The target was a bacterial DUF72 domain-containing protein.

Target sequence: MIYVGTSGFSYQDWKGHFYPEDIKNSEMLEYYSRHFNIVEVNYTYYALPSVRTISSLVRKSDGRVRFSLKAHRDITHSGSIPEGIFNDYIKGIEPITERGLLDAILVQFPWSFKYKSESLDVLRTIKEGFGELPVAVEFRNSSWDSDETANLLRELDLAYCIVDEPDIKGLMPLRLWVTSDFAYFRFHGRNKEKWYNHREAWERYDYLYTREELEEMAYLIRKTHEKVPKVLVFMNNHPLGKAVENARNMVELLSEEIAR

Starting nanobody (the binder, numbered sequentially along the chain): QVQLVESGGGSVQAGGSLRLSCAASGVASSNYDMGWFRQAPGKQREFVAAIYSSEGKTYYADSVKGRFTITRDNAKNTMYLQMDSLKPEDTAVYYCNAVIEVNYFYFEFYWGQGTQVTVSS

Co-folded model of the target and the binder:
């Protein structure tokens, strides 16, 4: 089954594009759940999930939505993983895991996270810390672009996060690695000009994929689906509802393989 | 070494037909997917058609549905693109692509050199 959704859902600038102009923030996930059955939740990067906040997600979606949850920044961006953080995270997400609604934990590293022996130990720690939970890993630094990386991810049963983003020296290029029993795609947009040269972080994701670009990516998504029974696809080009428009386009392109 | 060689490009008038071929060599098995892409001058490459090794399923870009037909001869390791009812908008360099499993957990992309198709009004 192929699941297509967005990275995040709670965007003010989606009013008048996807959401009604007068939608309240508290109503957004329920509205989203009528149109998509999966979402990547990103607030967990900034705040550890709690049973209360995670139960609210399940309630507001009426159990219709499956989740990918972003790992906390102290796991990926701190340089030192706090004692007990995996247990706290896992306990906080129990309302999702107990209902079978978790599809992945997304572990996204910064560009400064480079291929070296200490980084390999971090990957092993993360795999051990999340245990049997499905984990996908996203690299930004091109030092990870090698067969050794793919071999390690397969050995650890970590899904490689396949990323579409601008072709810039030093960034991880598009690689079709299938290192687990599921595949994970993220679409950041191809806004090369704003990737580093922006006033606000959201500007780098301000990109609307063309139909032709999505047809090319659908070719690759279908290829991974031949090897694994589950493929997760998230549009992260969120400005002005572009992620929703492109997610709908991709659902149409993949209509024979899409999960309902 | 995997090599993809396109042939059959050329010039035709609108409404005409062409048949492209892509011969694959250096491949250990027939269990790989193939596709056609095209690039017009000043535009980005775009998907045209694909044929998958699993059950021979085919997919087409909306712009070519009903006019183009992709087929494959596994005995010859050759893919074909029959292009009918050609339009000036179909003018591009056409590239063959193959997606080949290198080992259990990753795939390599191979591209041909391209063959020019020119459709005059």
């Amino acid at each position: 089954m192929i699941y297509v959704g967005t990275s995040g859902f709670s965007y003010q600038d989606w009013k008048g594009h996807f959401y009604p102009e007068d939608i309240k923030n508290s109503e957004m996930l329920e509205y989203y759940s009528r149109h998509f059955n999966i979402v990547e939740v990103n607030y967990t990067y900034y705040a550890l999930p709690s049973v209360r906040t995670i139960s609210s997600l399940v309630r507001k979606s009426d159990g219709r939505v499956r989740f990918s949850l972003k790992a906390h920044r102290d796991i990926t961006h701190s340089g030192s993983i706090p004692e007990g953080i995996f247990n706290d995270y896992i306990k906080g997400i129990e309302p999702i895991t107990e209902r079978g609604l978790l599809d992945a934990i997304l572990v996204q590293f910064p560009w400064s996270f480079k291929y070296k022996s200490e980084s390999l130990d971090v990957l092993r720690t993360i795999k051990e810390g999340f245990g049997e939970l499905p984990v996908a890993v996203e690299f930004r630094n091109s030092s990870w672009d090698s067969d050794e990386t793919a071999n390690l991810l397969r050995e650890l049963d970590l899904a490689y996060c396949i990323v579409d983003e601008p072709d810039i020296k030093g960034l991880m290029p598009l690689r079709l690695w299938v290192t687990s029993d599921f595949a994970y795609f993220r679409f950041h947009g191809r806004n090369k000009e704003k990737w580093y040269n922006h006033r606000e972080a959201w500007e780098r994701y301000d990109y609307l994929y063309t139909r032709e670009e999505l047809e090319e990516m659908a070719y690759l998504i279908r290829k991974t689906h031949e090897k694994v029974p589950k493929v997760l696809v998230f549009m992260n080009n969120h400005p002005l509802g572009k992620a929703v428009e492109n997610a709908r386009n991709m659902v149409e392109l993949l209509s024979e393989e899409i999960a309902r | 070494q995997v090599q993809l060689v396109e042939s059959g490009g050329g010039s035709v008038q609108a409404g005409g037909s062409l048949r492209l071929s892509c011969a694959a060599s250096g491949v250990a098995s027939s269990n790989y997917d193939m596709g056609w892409f095209r690039q017009a001058p000043g535009k980005q490459r775009e998907f045209v058609a694909a044929i998958y090794s699993s059950e021979g399923k085919t997919y087409y870009a909306d712009s070519v549905k009903g006019r183009f037909t992709i087929t494959r001869d596994n005995a010859k390791n050759t893919m074909y693109l029959q292009m009918d009812s050609l339009k000036p908008e179909d003018t591009a360099v056409y590239y063959c692509n193959a997606v080949i499993e290198v080992n259990y957990f990753y795939f390599e992309f191979y591209w041909g050199q391209g063959t020019q198709v020119t459709v005059s009004s």

All structures and binding effects described here were computed, and none was measured.

## Candidate 1: E101Q

E101Q, in the binder's CDR3, was predicted to diminish binding relative to the starting design, the initial template. E101 had formed a salt bridge with target K227, whereas the variant could not be placed reliably on the target. Glutamine has nearly the shape of glutamate but no charge, which suggests that the charge mattered opposite this lysine.

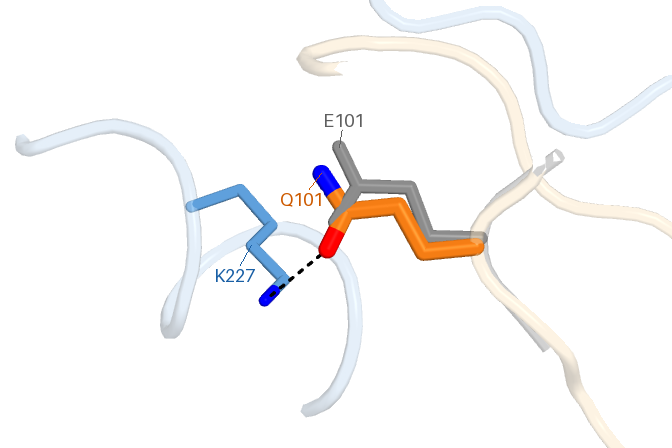
E101Q near target K227, with the old side chain in gray, the new one in orange and target residues in blue. Each close-up shows one of several predicted models, with close polar atoms joined by dashes; only those that persist from model to model count as bonds in the text.

## Candidate 2: K57Y

With K57Y in CDR2, the candidate came out behind the template in the prediction. The binder's lysine had paired with E256 in a target loop. Tyrosine cannot make that salt bridge, a possible reason for the setback, although the modelled complex was too uncertain to show what it did instead.

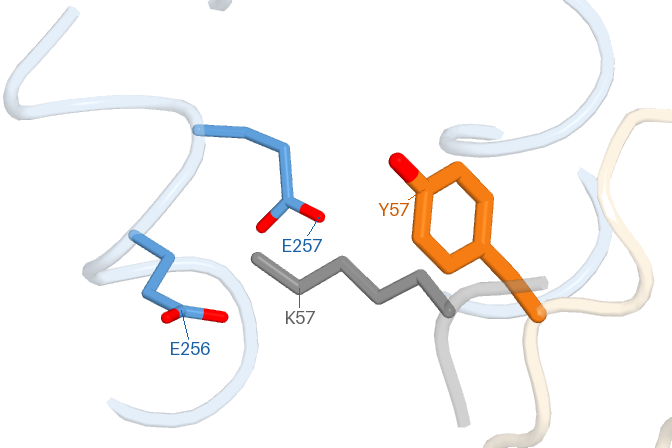
K57Y beside target E256 and E257.

## Candidate 3: Y104P

The CDR3 substitution Y104P was predicted to diminish binding. Y104 had rested against target R154, and no dependable binding arrangement emerged with proline. Proline removes the aromatic ring and restricts the backbone, and either change could have unsettled the loop.

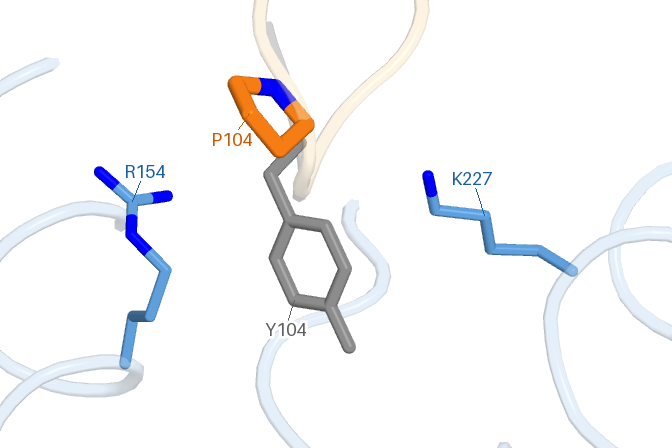
Y104P with target R154 and K227.

## Candidate 4: D33E/Y104L

D33E/Y104L, spanning CDR1 and CDR3, came out behind in the prediction. In the template, binder D33 formed a salt bridge with target K223 while lying near the like-charged E226, and Y104 touched target R154. The substitutions lengthened the acid and replaced the ring with an aliphatic branch. The variant's position on the target was uncertain, and this candidate could not apportion the loss between them.

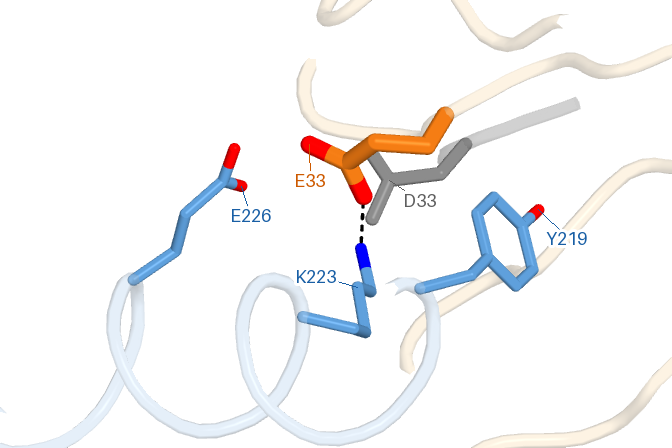
D33E among target Y219, K223 and E226.

## Candidate 5: S53A/V99L

Pairing S53A in CDR2 with V99L in CDR3 was predicted to diminish binding. Binder S53 had only grazed target E226, while V99 sat against Y219 and K223 on the same target helix. The larger leucine may have crowded that spot, but with no trustworthy model of the complex and both substitutions made together, the cause remained open.

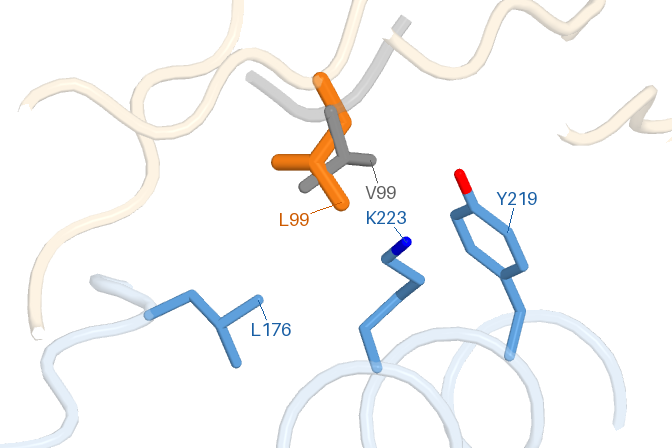
V99L near target L176, Y219 and K223.

## Candidate 6: Y104Q

Y104Q came out behind the template in the prediction. The tyrosine's contact with target R154 gave way to a complex that could not be modelled with confidence. Glutamine leaves the backbone freer than proline does, so the two results together pointed toward the missing ring, whose flat face can lie against an arginine.

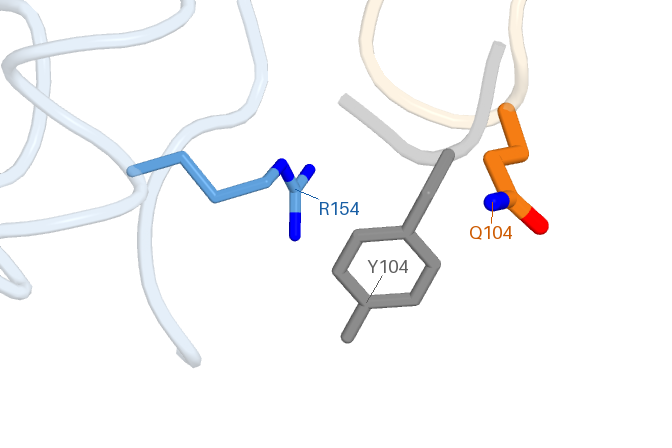
Y104Q next to target R154.

## Candidate 7: F105G

F105G, in CDR3, was predicted to boost binding greatly and became the new template. F105 had leaned on target R154 and T179 while its backbone hydrogen-bonded to the backbone of target V178. Glycine gave up the side-chain contacts but kept that bond. Meanwhile, binder Y104 gained a hydrogen bond from its backbone to R154 and a contact with target K227. Removing the bulky ring probably let the loop settle more favorably, so a side chain that touches the target is not necessarily helping.

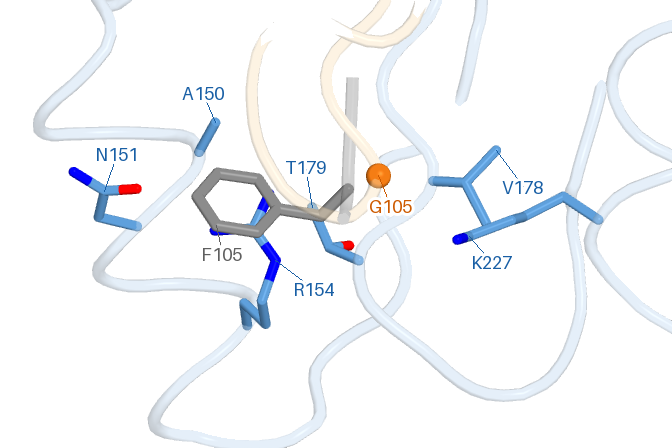
F105G with target A150, N151, R154, V178, T179 and K227.

## Candidate 8: Y104R

On the F105G template, Y104R came out far behind in the prediction. Y104 had been touching target R154 and K227, with a backbone hydrogen bond to the former, but the arginine variant found no convincing placement. A positive charge between these basic residues would probably be repelled. Since uncharged replacements had also fared poorly, the shared problem was plausibly the loss of the tyrosine ring.

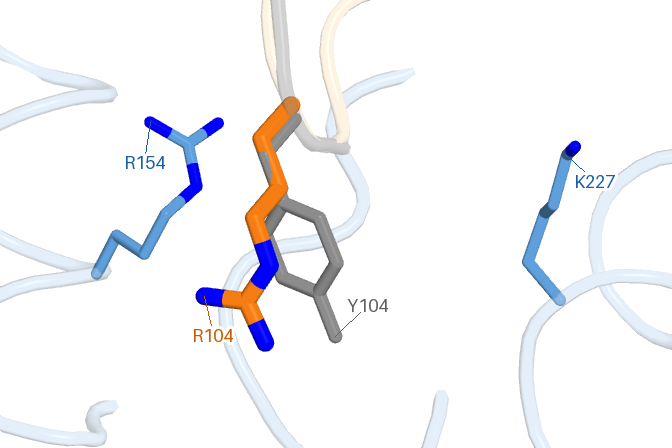
Y104R with target R154 and K227.

## Candidate 9: Y106I

A large boost in binding was predicted for Y106I, also in CDR3, and it joined F105G in the template. The tyrosine had hydrogen-bonded to target D147 and lain against both D147 and W177. Isoleucine lost the hydrogen bond, kept those surface contacts and also reached target A150. A compact, nonpolar side chain apparently suited the patch formed by the alanine and tryptophan better than a long aromatic one with a polar tip.

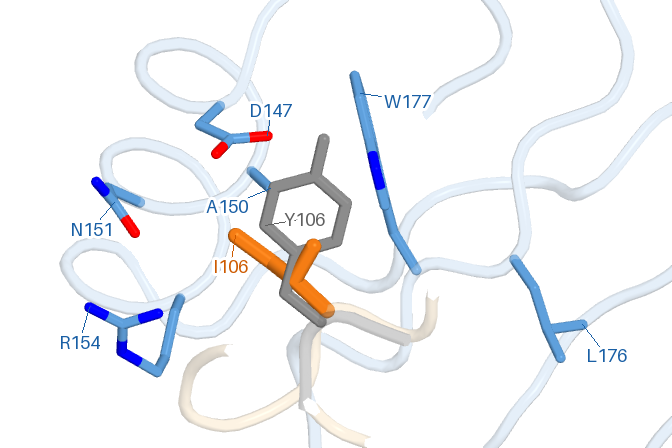
Y106I with target D147, A150, N151, R154, L176 and W177.

## Candidate 10: D33E

Made alone on the F105G/Y106I template, D33E was predicted to diminish binding. Like aspartate, the glutamate touched target K223, formed a salt bridge with it and stayed near target E226. Elsewhere, binder K57 regained its salt bridge with target E256, which the template had by then lost. These contacts did not explain the decline.

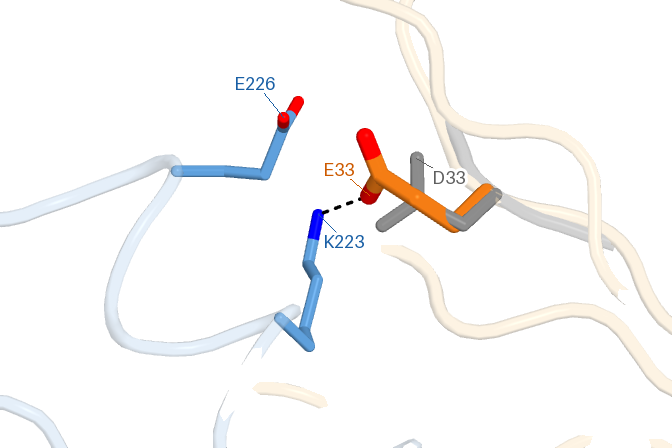
D33E beside target K223 and E226.

## Candidate 11: S54R

S54R in CDR2 left predicted binding about the same, and the template retained serine. Both residues touched target E226 and hydrogen-bonded to it through their backbone, but the serine's side-chain hydrogen bond disappeared. Arginine formed no salt bridge in its place, a reminder that neighboring opposite charges do not always pair.

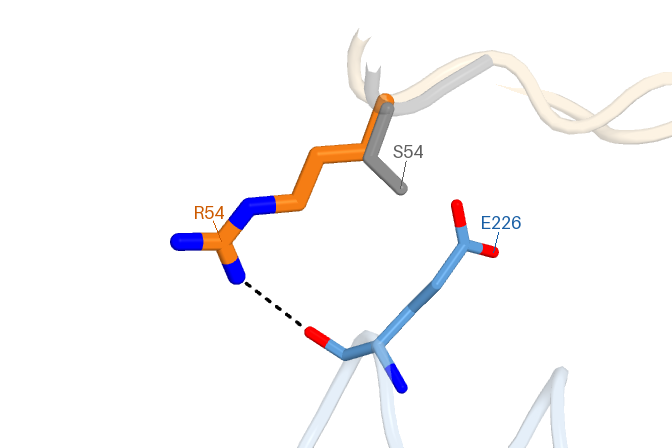
S54R next to target E226.

## Candidate 12: I106T

The I106T candidate came out behind in the prediction. Threonine kept the contact with target W177 and made a hydrogen bond to target R154, but lost isoleucine's contacts with D147 and A150. The salt bridge between binder K57 and target E256 also reappeared. Both threonine and tyrosine offered a hydrogen bond at position 106 yet trailed isoleucine, suggesting that a close nonpolar fit counted for more.

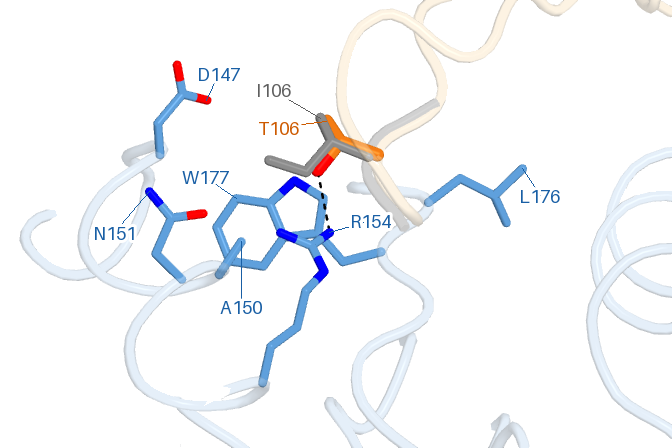
I106T with target D147, A150, N151, R154, L176 and W177.

## Candidate 13: Y59F

Predicted binding was essentially unchanged by Y59F in CDR2, which was not carried forward. Y59 had lain against target R222 and E257 and hydrogen-bonded to the latter. Phenylalanine, lacking the hydroxyl, kept only the R222 contact, so the interaction with E257 seemed to contribute little.

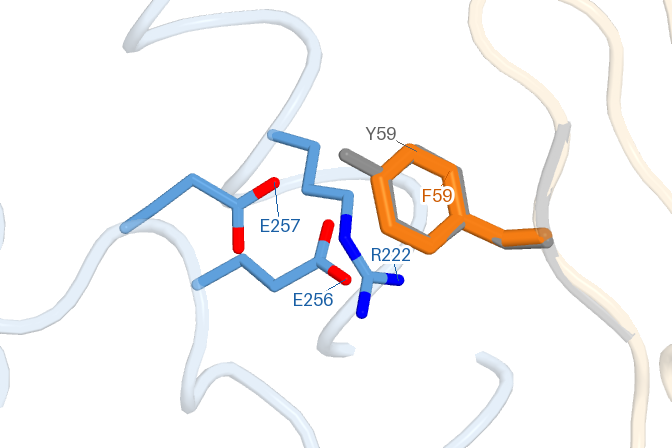
Y59F near target R222, E256 and E257.

## Candidate 14: E108R/F109Q

E108R/F109Q, in CDR3, was predicted to boost binding, and both substitutions were kept. Binder E108 had sat near the like-charged target D147, and arginine turned that pairing into a salt bridge. F109 had touched target L176 and L220, whereas glutamine reached only L220. Elsewhere, backbone hydrogen bonds from binder D62 to target E215 and from binder Y104 to target R154 were lost. The charge reversal was a plausible source of the gain, but neither substitution was tried alone.

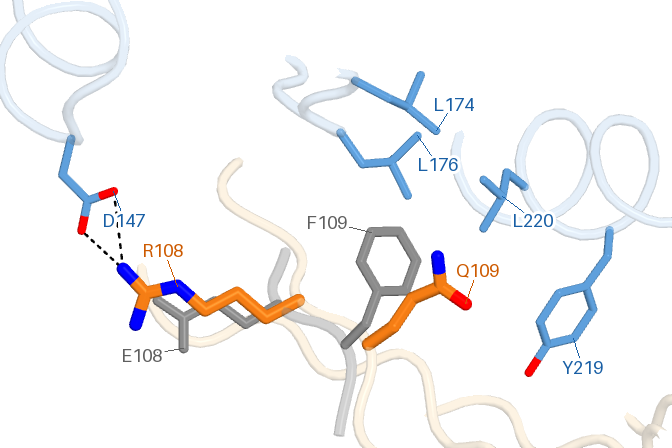
E108R/F109Q with target D147, L174, L176, Y219 and L220.

## The resulting design

The best design overall carried F105G/Y106I/E108R/F109Q. It came out far ahead of the starting design in the prediction, with a confidently modelled interface.

Final sequence: QVQLVESGGGSVQAGGSLRLSCAASGVASSNYDMGWFRQAPGKQREFVAAIYSSEGKTYYADSVKGRFTITRDNAKNTMYLQMDSLKPEDTAVYYCNAVIEVNYGIFRQYWGQGTQVTVSS

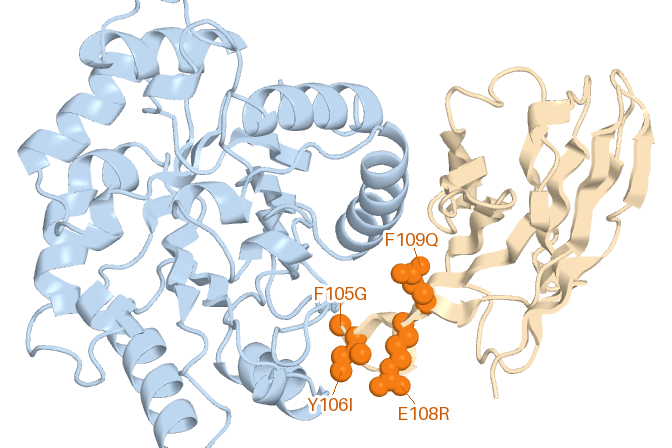
The whole final complex, with the target in pale blue, the binder in pale orange and the side chains that differ from the start as orange spheres.

## What the predictions favor

The predictions favored a binder that gripped both a target helix and the loop from L176 to V178. On the helix, target Y219 was surrounded by binder F37, F47, A50, Y52, N97 and V99, a largely aromatic and nonpolar set. Binder F107 spanned the two regions, touching L176, V178, K223 and K227. Of these binder residues only V99 was varied, and never alone, so their importance was inferred from the models.

The favored side chains included glutamate at binder position 101 for target K227, aspartate at 33 for K223, and tyrosine at 104 against R154 and K227. Lysine was preferred to tyrosine at 57, although its salt bridge was absent from the final model. The largest predicted gains came from glycine at 105, which preserved the backbone bond to target V178, and nonpolar isoleucine at 106, against A150 and W177. Arginine at 108, opposite target D147, was favored in combination with glutamine at 109. Positions 54 and 59 tolerated the substitutions tried.

The predictions argued against neutralizing E101, lengthening D33, replacing the Y104 ring (especially with a positive charge), keeping phenylalanine at 105, or trading nonpolar fit at 106 for a hydrogen bond.